# Side-chain changes in an antibody Fv modelled against bacterial arsenate reductase

Target, arsenate reductase (glutaredoxin): MPTIEIIHNPRCSKSRAALELLNKKGLSPEVTEYMKNPLSAAQLEQISHKLGLKPSQFVRQGEYSKLGIEIAGSEEGILKQMVEYPILIERPIVIKGDKARLGRPTESILEII

Starting Fv: VH: EVQLQQSGPGLVKPSQTLSLTCAISGDSVSSKRSAWNWIRQSPSRGLEWLGRTDYFEFWLNDYAVSVKSRITINPDTSKNQFSLQLNSVTPEDTAVYYCAREFSENEDDGDFLGLDVWGQGTMVTVSS VL: QAVVTQPASVSGSPGQSITISCTGTSSDVRYLDFVSWYQQHPGKAPKLIIYEVTERASGISYRFSGSKSGNTASLTISGLQAEDEANYYCSSQLSDISFGGGTKVTVL

Predicted structure:
């Protein structure tokens, strides 16, 4: 049975709601707090593949102005920005095996569990 | 204007349960833009976050590791308040206890930013 | 356990600027991305001054400003006044809320 992982930010209500939903299902997920333990480029590439989304499709565009930087002009550039600035990564992300879903809305995670 | 009013006993015997209540006016305990926290303060440990409860699709709880086995924070929507229960207290739990609101600027993003409204504080002494 | 540390005290004369530091205990500077500052006068509850490193809370004087550089967040009080004499706490909110040990500001 593949391990369930949640890419989690406890400051985010949707991230906490997704974790609670998994717990209510009796699923003991592996919790990755990516703001404390940043994801590598390789990990983000795998997440992008599992989501079926390009980096531009799960980057938090609204956070760029607070950082004082411009969004990169390429998908590779955006992914590198997510490595440097984890706040740019959309959350939560639930991963099971070779599939992943954004928990936005929260119930979307049910599609893979 | 949001205000928090605390109530509860100031003296608790060792091994008993410390129980405090925080009444909310000007906001709702079930607001999606607010989280409801308990913090304590003692001369030896300073300010110490104990936990929070908030509502987003579900009632959610987060508790500090140091007290997780002994703490319960409960909302009460009918009275628009929330409570703290801390079981099996010792003299180390002697402190001023505060409730506090943690705010969010929008309900869609969900990030909480700071503790912008505090209750008046309740001195709780744990003594035989 | 502390995620951030603060000096025990800082003093200044009226009209001067003082700075209070909040230093991460980890080399990962991202613990300082979500620093808040609280002012506490004796016998009173803490009061939010700054959140998200630089954002002044509602009703807070422009004399208070926040900044971050490397592994240190800072609160600066310009035009120091007698009523600024208080304890000041920083907090990190990367995961749980973690408070620094506090800094007593004395106005000479």
């Amino acid at each position: 049975m593949p391990t369930i992982e949640i890419i989690h930010n406890p400051r985010c209500s949707k991230s906490r709601a997704a974790l609670e939903l998994l717990n209510k299902k009796g699923l003991s997920p592996e919790v990755t707090e990516y703001m404390k333990n940043p994801l590598s480029a390789a990990q983000l590439e795998q997440i992008s593949h599992k989501l079926g989304l390009k980096p531009s499709q799960f980057v938090r565009q609204g956070e760029y102005s607070k950082l004082g930087i411009e969004i990169a002009g390429s998908e590779e550039g955006i992914l590198k920005q997510m490595v440097e600035y984890p706040i740019l990564i959309e959350r939560p992300i639930v991963i099971k095996g070779d599939k992943a879903r954004l928990g936005r809305p929260t119930e979307s995670i049910l599609e893979i569990i | 204007e949001v205000q928090l009013q605390q109530s509860g006993p100031g003296l608790v015997k060792p091994s008993q349960t410390l129980s405090l209540t925080c009444a909310i006016s000007g906001d709702s305990v079930s607001s999606k833009r607010s989280a409801w926290n308990w913090i304590r303060q003692s001369p030896s440990r300073g300010l110490e976050w104990l936990g929070r409860t908030d509502y987003f699709e579900f009632w959610l709880n987060d508790y500090a590791v140091s007290v997780k086995s002994r703490i319960t924070i409960n909302p009460d929507t009918s009275k628009n308040q929330f409570s703290l229960q801390l079981n099996s207290v010792t003299p180390e739990d002697t402190a001023v206890y505060y409730c506090a609101r943690e705010f969010s600027e929008n309900e869609d993003d969900g990030d909480f930013l700071g503790l912008d409204v505090w209750g008046q504080g309740t001195m709780v002494t744990v003594s035989s | 356990q502390a995620v951030v540390t603060q000096p025990a005290s800082v003093s200044g004369s009226p009209g001067q600027s003082i700075t209070i530091s909040c230093t991460g205990t980890s080399s990962d500077v991202r613990y300082l991305d979500f620093v808040s500052w609280y002012q506490q006068h004796p016998g009173k509850a803490p009061k939010l001054i700054i959140y998200e490193v630089t954002e002044r809370a509602s009703g807070i004087s422009y004399r208070f400003s926040g900044s971050k550089s490397g592994n240190t967040a800072s609160l600066t009080i310009s035009g120091l006044q007698a009523e600024d004499e208080a304890n000041y706490y920083c907090s990190s909110q990367l995961s749980d809320i973690s408070f620094g040990g506090g800094t007593k500001v004395t106005v000479l």

The site is rich in basic residues. It takes in the loop from N9 to C12, the helix face from S13 to K24, and the nearby R60, R91 and R104, with M35, K36 and I87 facing the light chain. Antibody residues carry the prefix VH or VL, target residues carry none, and numbering is sequential along each chain. All structures and binding effects here are computed, and none has been measured. Each mutant is made from and compared with the reference, the best design so far, which is initially the starting Fv.

1. VH F56E is predicted to bind much more tightly. In CDR-H2, the phenylalanine rests against S13 and K14. Glutamate keeps that packing, extends it to A17, and adds a hydrogen bond to S13 and a salt bridge with K14. An acid probably suits this polar, positively charged end of the helix better than a nonpolar ring does. The mutant becomes the reference.

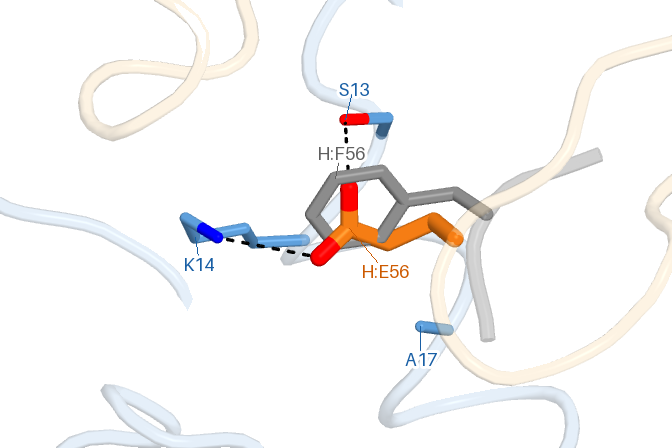
VH F56E beside S13, K14 and A17, with the old side chain in gray, the new one in orange and target residues in blue. Dashes in these pictures mark polar contacts in a single prediction; only those that persist from model to model count as bonds in the text.

2. VH D109G + VL F34L is predicted to bind much more weakly. In CDR-H3, glycine gives up the aspartate's salt bridges with R60 and R91 and a backbone hydrogen bond to R104, though the one to R91 survives. In CDR-L1, the phenylalanine lies against R11, M35 and I87, whereas leucine reaches only R11. Either loss could account for the result, and neither change is kept.

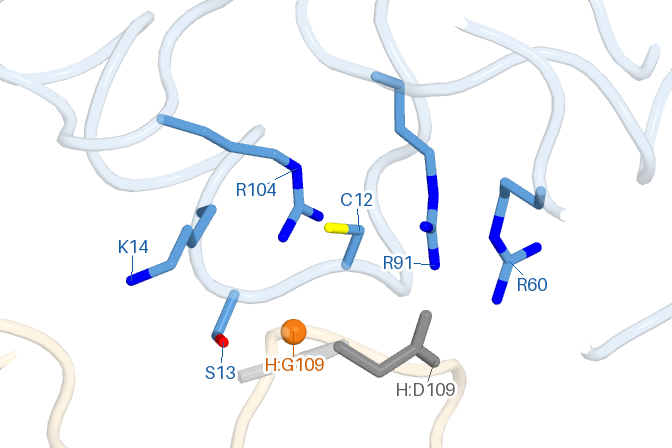
VH D109G with C12, S13, K14, R60, R91 and R104.

3. With VL D28E, the Fv is predicted to bind more tightly. This CDR-L1 change keeps the negative charge and lengthens the side chain by a methylene group. Both acids only graze K36, so the contacts do not explain the gain. The change joins VH F56E in the reference.

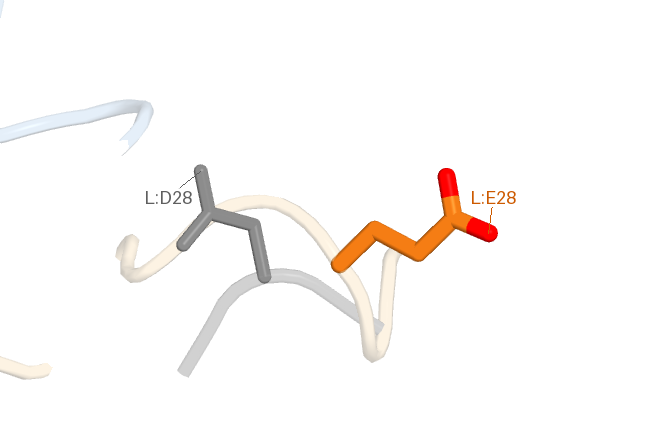
VL D28E, with the old binder laid onto the new pose and no target residue near enough to be drawn.

4. The VH L60F mutant is predicted to bind more weakly. Both side chains at this CDR-H2 position sit against R16, A17 and E20, but the surroundings shift. VH D62 loses its salt bridge with R16, and VH F58 leaves A17 for L21 and K24. The larger ring may disturb how its neighbours fit along the helix. Leucine stays.

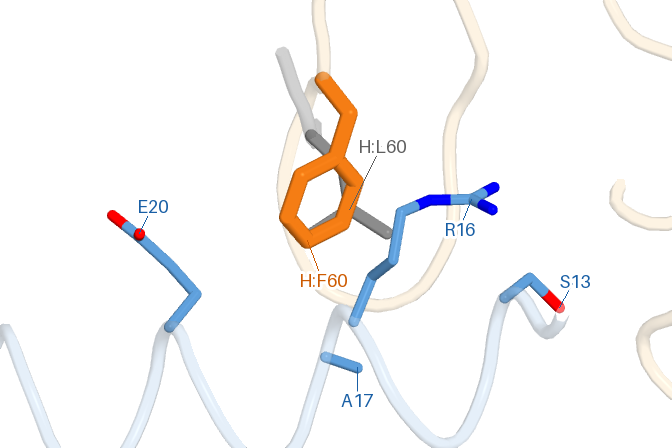
VH L60F beside S13, R16, A17 and E20.

5. VH L60F + VL F34L is predicted to bind far more weakly. VH F60 again keeps the leucine's partners while the salt bridge from VH D62 to R16 disappears. VL L34 loses M35 and I87, and VH D111 no longer pairs with R11. Since VH L60F alone costs less, the further drop points to VL F34L, plausibly through lost hydrophobic packing. The reference is unchanged.

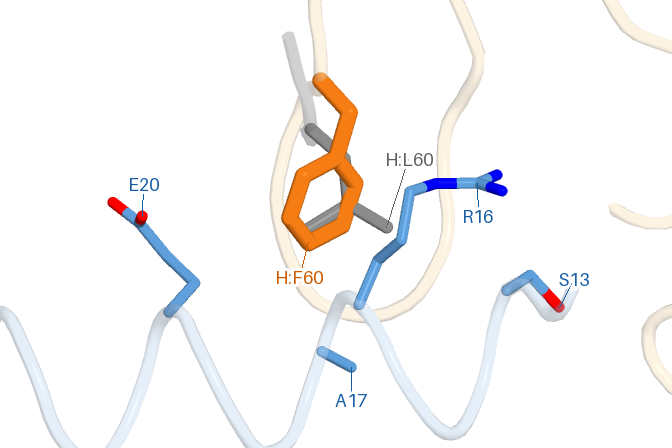
VH L60F in the double mutant, with S13, R16, A17 and E20.

6. VH F58W leaves predicted binding about the same. The CDR-H2 phenylalanine contacts A17 and E20, while tryptophan keeps A17 and trades E20 for L21 and T106. There appears to be room for a larger aromatic group here, but no net benefit, and the change is not adopted.

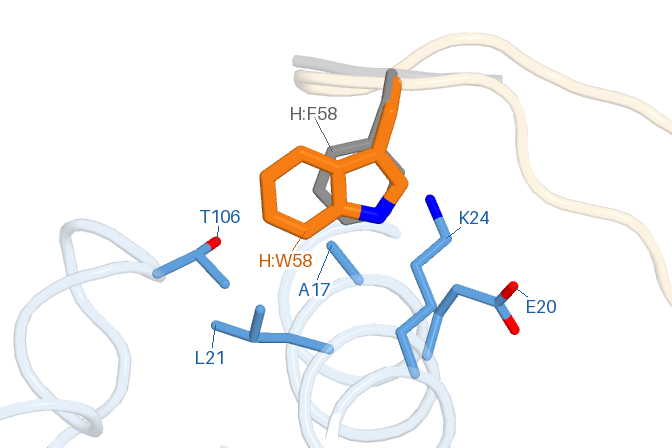
VH F58W among A17, E20, L21, K24 and T106.

7. VL F34Y is predicted to bind about as tightly as the reference. Tyrosine covers R11, M35 and I87 just as phenylalanine does. This suggests that the shared six-membered ring does the work, with the hydroxyl tolerated but adding little. Phenylalanine is retained.

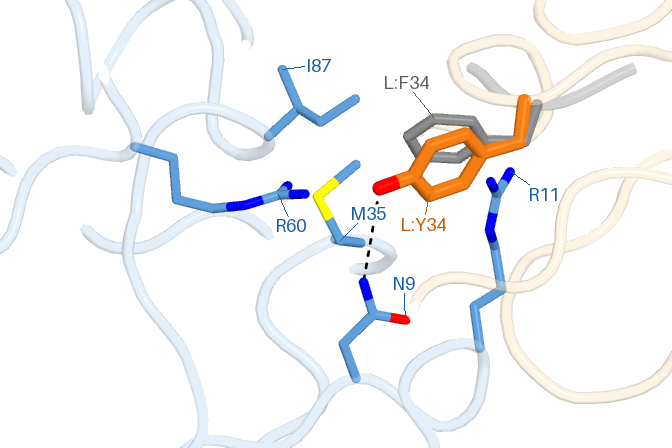
VL F34Y with N9, R11, M35, R60 and I87.

8. For VH G110R + VL F34M, much weaker binding is predicted. The CDR-H3 glycine forms a backbone-to-backbone hydrogen bond with S13. Arginine still bonds to S13, but the main-chain pairing is gone, as is that of VH F112 with R11. VH D109 gains a salt bridge with R104 while losing its backbone bonds to R91 and R104. A bulky cation may distort the loop in this basic region. However, VL M34 also loses the ring's contacts with M35 and I87, so the cost cannot be assigned to one change. Both are dropped.

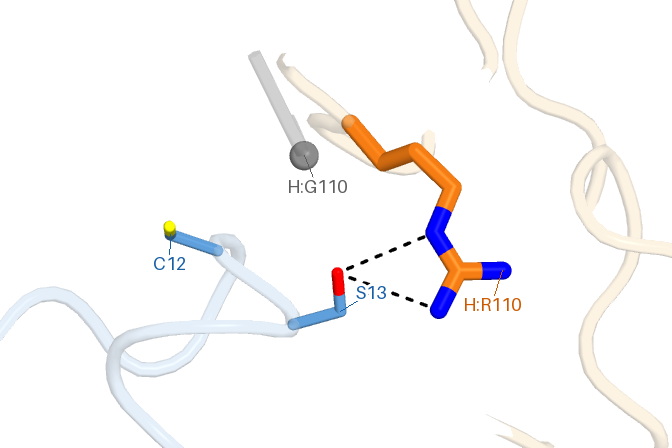
VH G110R next to C12 and S13.

9. An Fv carrying VL S95Y is predicted to bind more weakly. The CDR-L3 serine donates a hydrogen bond to E33, which tyrosine replaces with packing against P10, E33 and K36. The wider contact apparently does not make up for a small, well-placed hydroxyl, and serine stays.

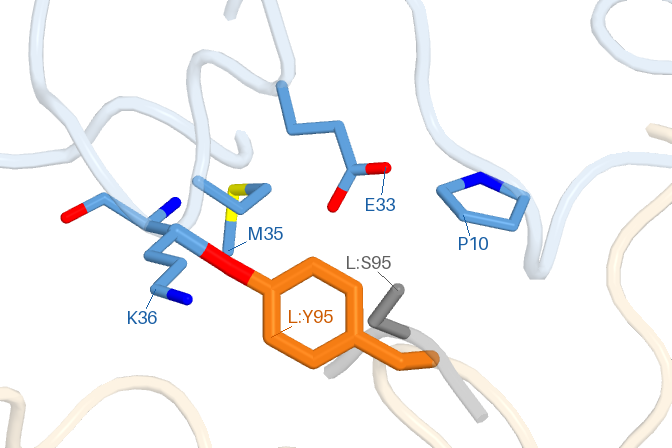
VL S95Y with P10, E33, M35 and K36.

10. VH F58V + VL F34H is predicted to bind far more weakly. VH V58 gives up the ring's packing on A17 and E20 and only brushes E20 and K24. VL H34 keeps R11 and I87 and adds a hydrogen bond to R11, but loses M35. VL Q93 also gains a hydrogen bond to R11, while VH F112 loses its main-chain pairing with that residue. Reduced nonpolar contact at either changed position may be responsible, and the pair is discarded.

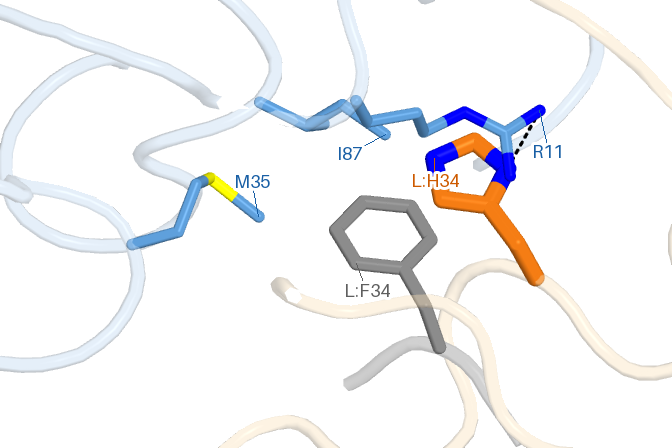
VL F34H beside R11, M35 and I87.

11. Weaker binding is predicted for VH E56F + VH D111E. Restoring VH F56 removes the hydrogen bond to S13 and the salt bridge with K14. In CDR-H3, VH D111 forms salt bridges with R11, R60 and R91. The longer glutamate keeps those with R60 and R91 and bonds to N9, but merely packs against R11 and approaches the like-charged E63. Mutant 1 makes the reversion a likely contributor, while the effect of VH D111E alone is unknown. The reference stands.

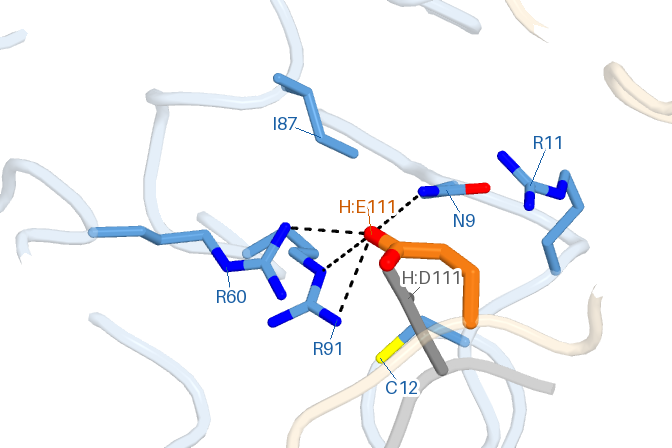
VH D111E among N9, R11, C12, R60, I87 and R91.

12. VH D111N is predicted to bind more weakly. Asparagine is close to aspartate in size but neutral, and the salt bridges with R11, R60 and R91 give way to glancing contact. With shape largely preserved, the missing charge is the likely cause. The change is not kept.

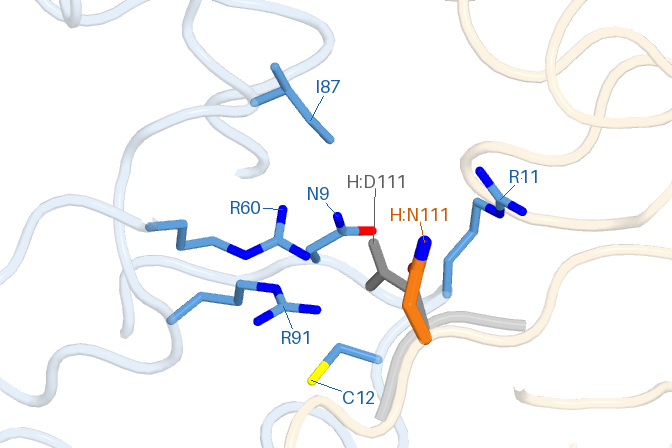
VH D111N with N9, R11, C12, R60, I87 and R91.

13. The VH F58Y + VL D96Y mutant is predicted to bind more tightly. The VH ring shifts its contacts along the helix, from A17 and E20 to L21 and K24. In CDR-L3, VL D96 has no lasting contact with the target, whereas tyrosine rests on P10, a common pairing of aromatic ring and proline. VH R52 also gains a hydrogen bond to the P10 backbone. Neither change is tested alone, so the gain belongs to the pair, and both enter the reference.

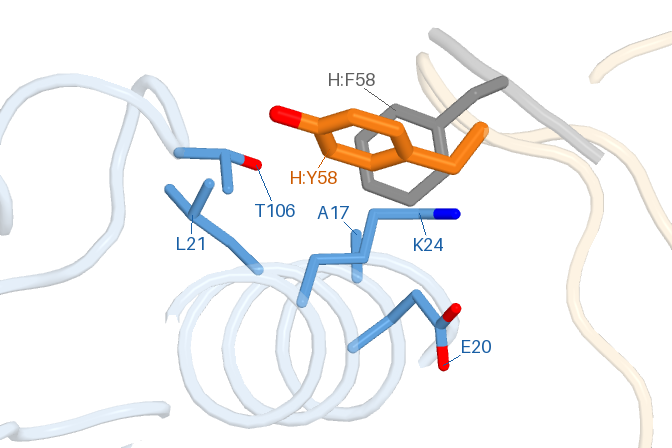
VH F58Y beside A17, E20, L21, K24 and T106.

14. With VH D111M, the Fv is predicted to bind more weakly. Methionine lies against R11 but cannot replace the aspartate's salt bridges with R11, R60 and R91. As with asparagine, a neutral side chain seems a poor match for these clustered arginines, even when it offers some packing. Aspartate is retained.

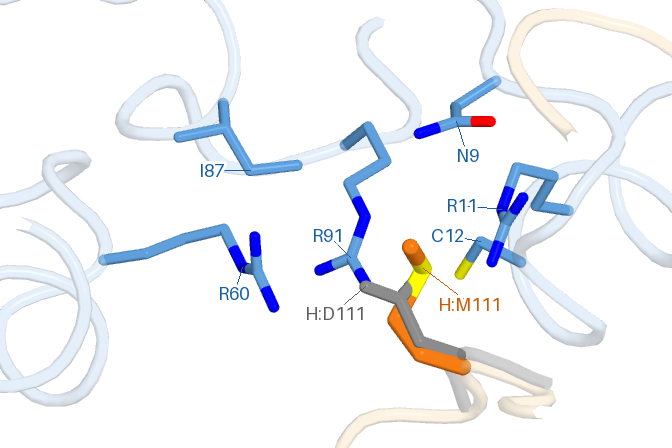
VH D111M among N9, R11, C12, R60, I87 and R91.

The best design overall is mutant 13, which differs from the start by VH F56E + VH F58Y + VL D28E + VL D96Y. It is predicted to bind much more tightly than the starting Fv, and its interface is modelled with confidence.

Final Fv: VH: EVQLQQSGPGLVKPSQTLSLTCAISGDSVSSKRSAWNWIRQSPSRGLEWLGRTDYEEYWLNDYAVSVKSRITINPDTSKNQFSLQLNSVTPEDTAVYYCAREFSENEDDGDFLGLDVWGQGTMVTVSS VL: QAVVTQPASVSGSPGQSITISCTGTSSEVRYLDFVSWYQQHPGKAPKLIIYEVTERASGISYRFSGSKSGNTASLTISGLQAEDEANYYCSSQLSYISFGGGTKVTVL

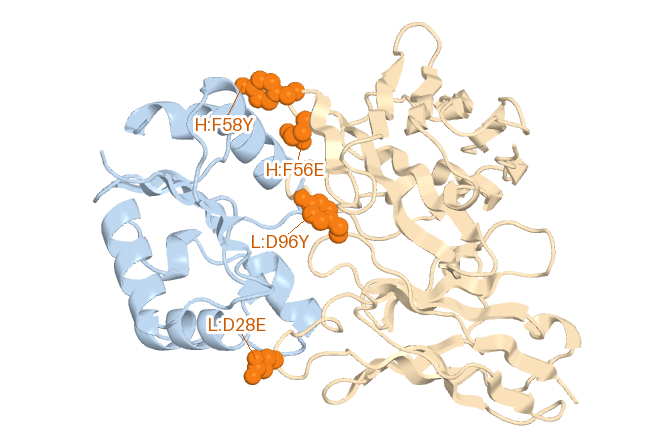
The whole final complex, with the target in pale blue, the binder in pale orange and the side chains that differ from the start as orange spheres.

Against this target, the predictions favor acids placed directly opposite basic residues. These include glutamate at VH 56 for S13 and K14, and aspartate at VH 111 for R11, R60 and R91. VH D109, which pairs with R60 and R91, and VH G110, whose backbone meets S13, also seem worth keeping, although each is changed only alongside VL F34.

Around this charged centre, the predictions favor phenylalanine or tyrosine at VL 34 to span R11, M35 and I87, leucine at VH 60 against the helix, and serine at VL 95 for E33. VH 58 accepts several aromatic side chains, and tyrosine there is favored together with tyrosine at VL 96. Glutamate is preferred to aspartate at VL 28, for no evident structural reason. The predictions argue against neutralizing VH 56 or VH 111, giving up the six-membered ring at VL 34, and putting bulky rings at VH 60 or VL 95, where added size comes with the loss of polar contacts.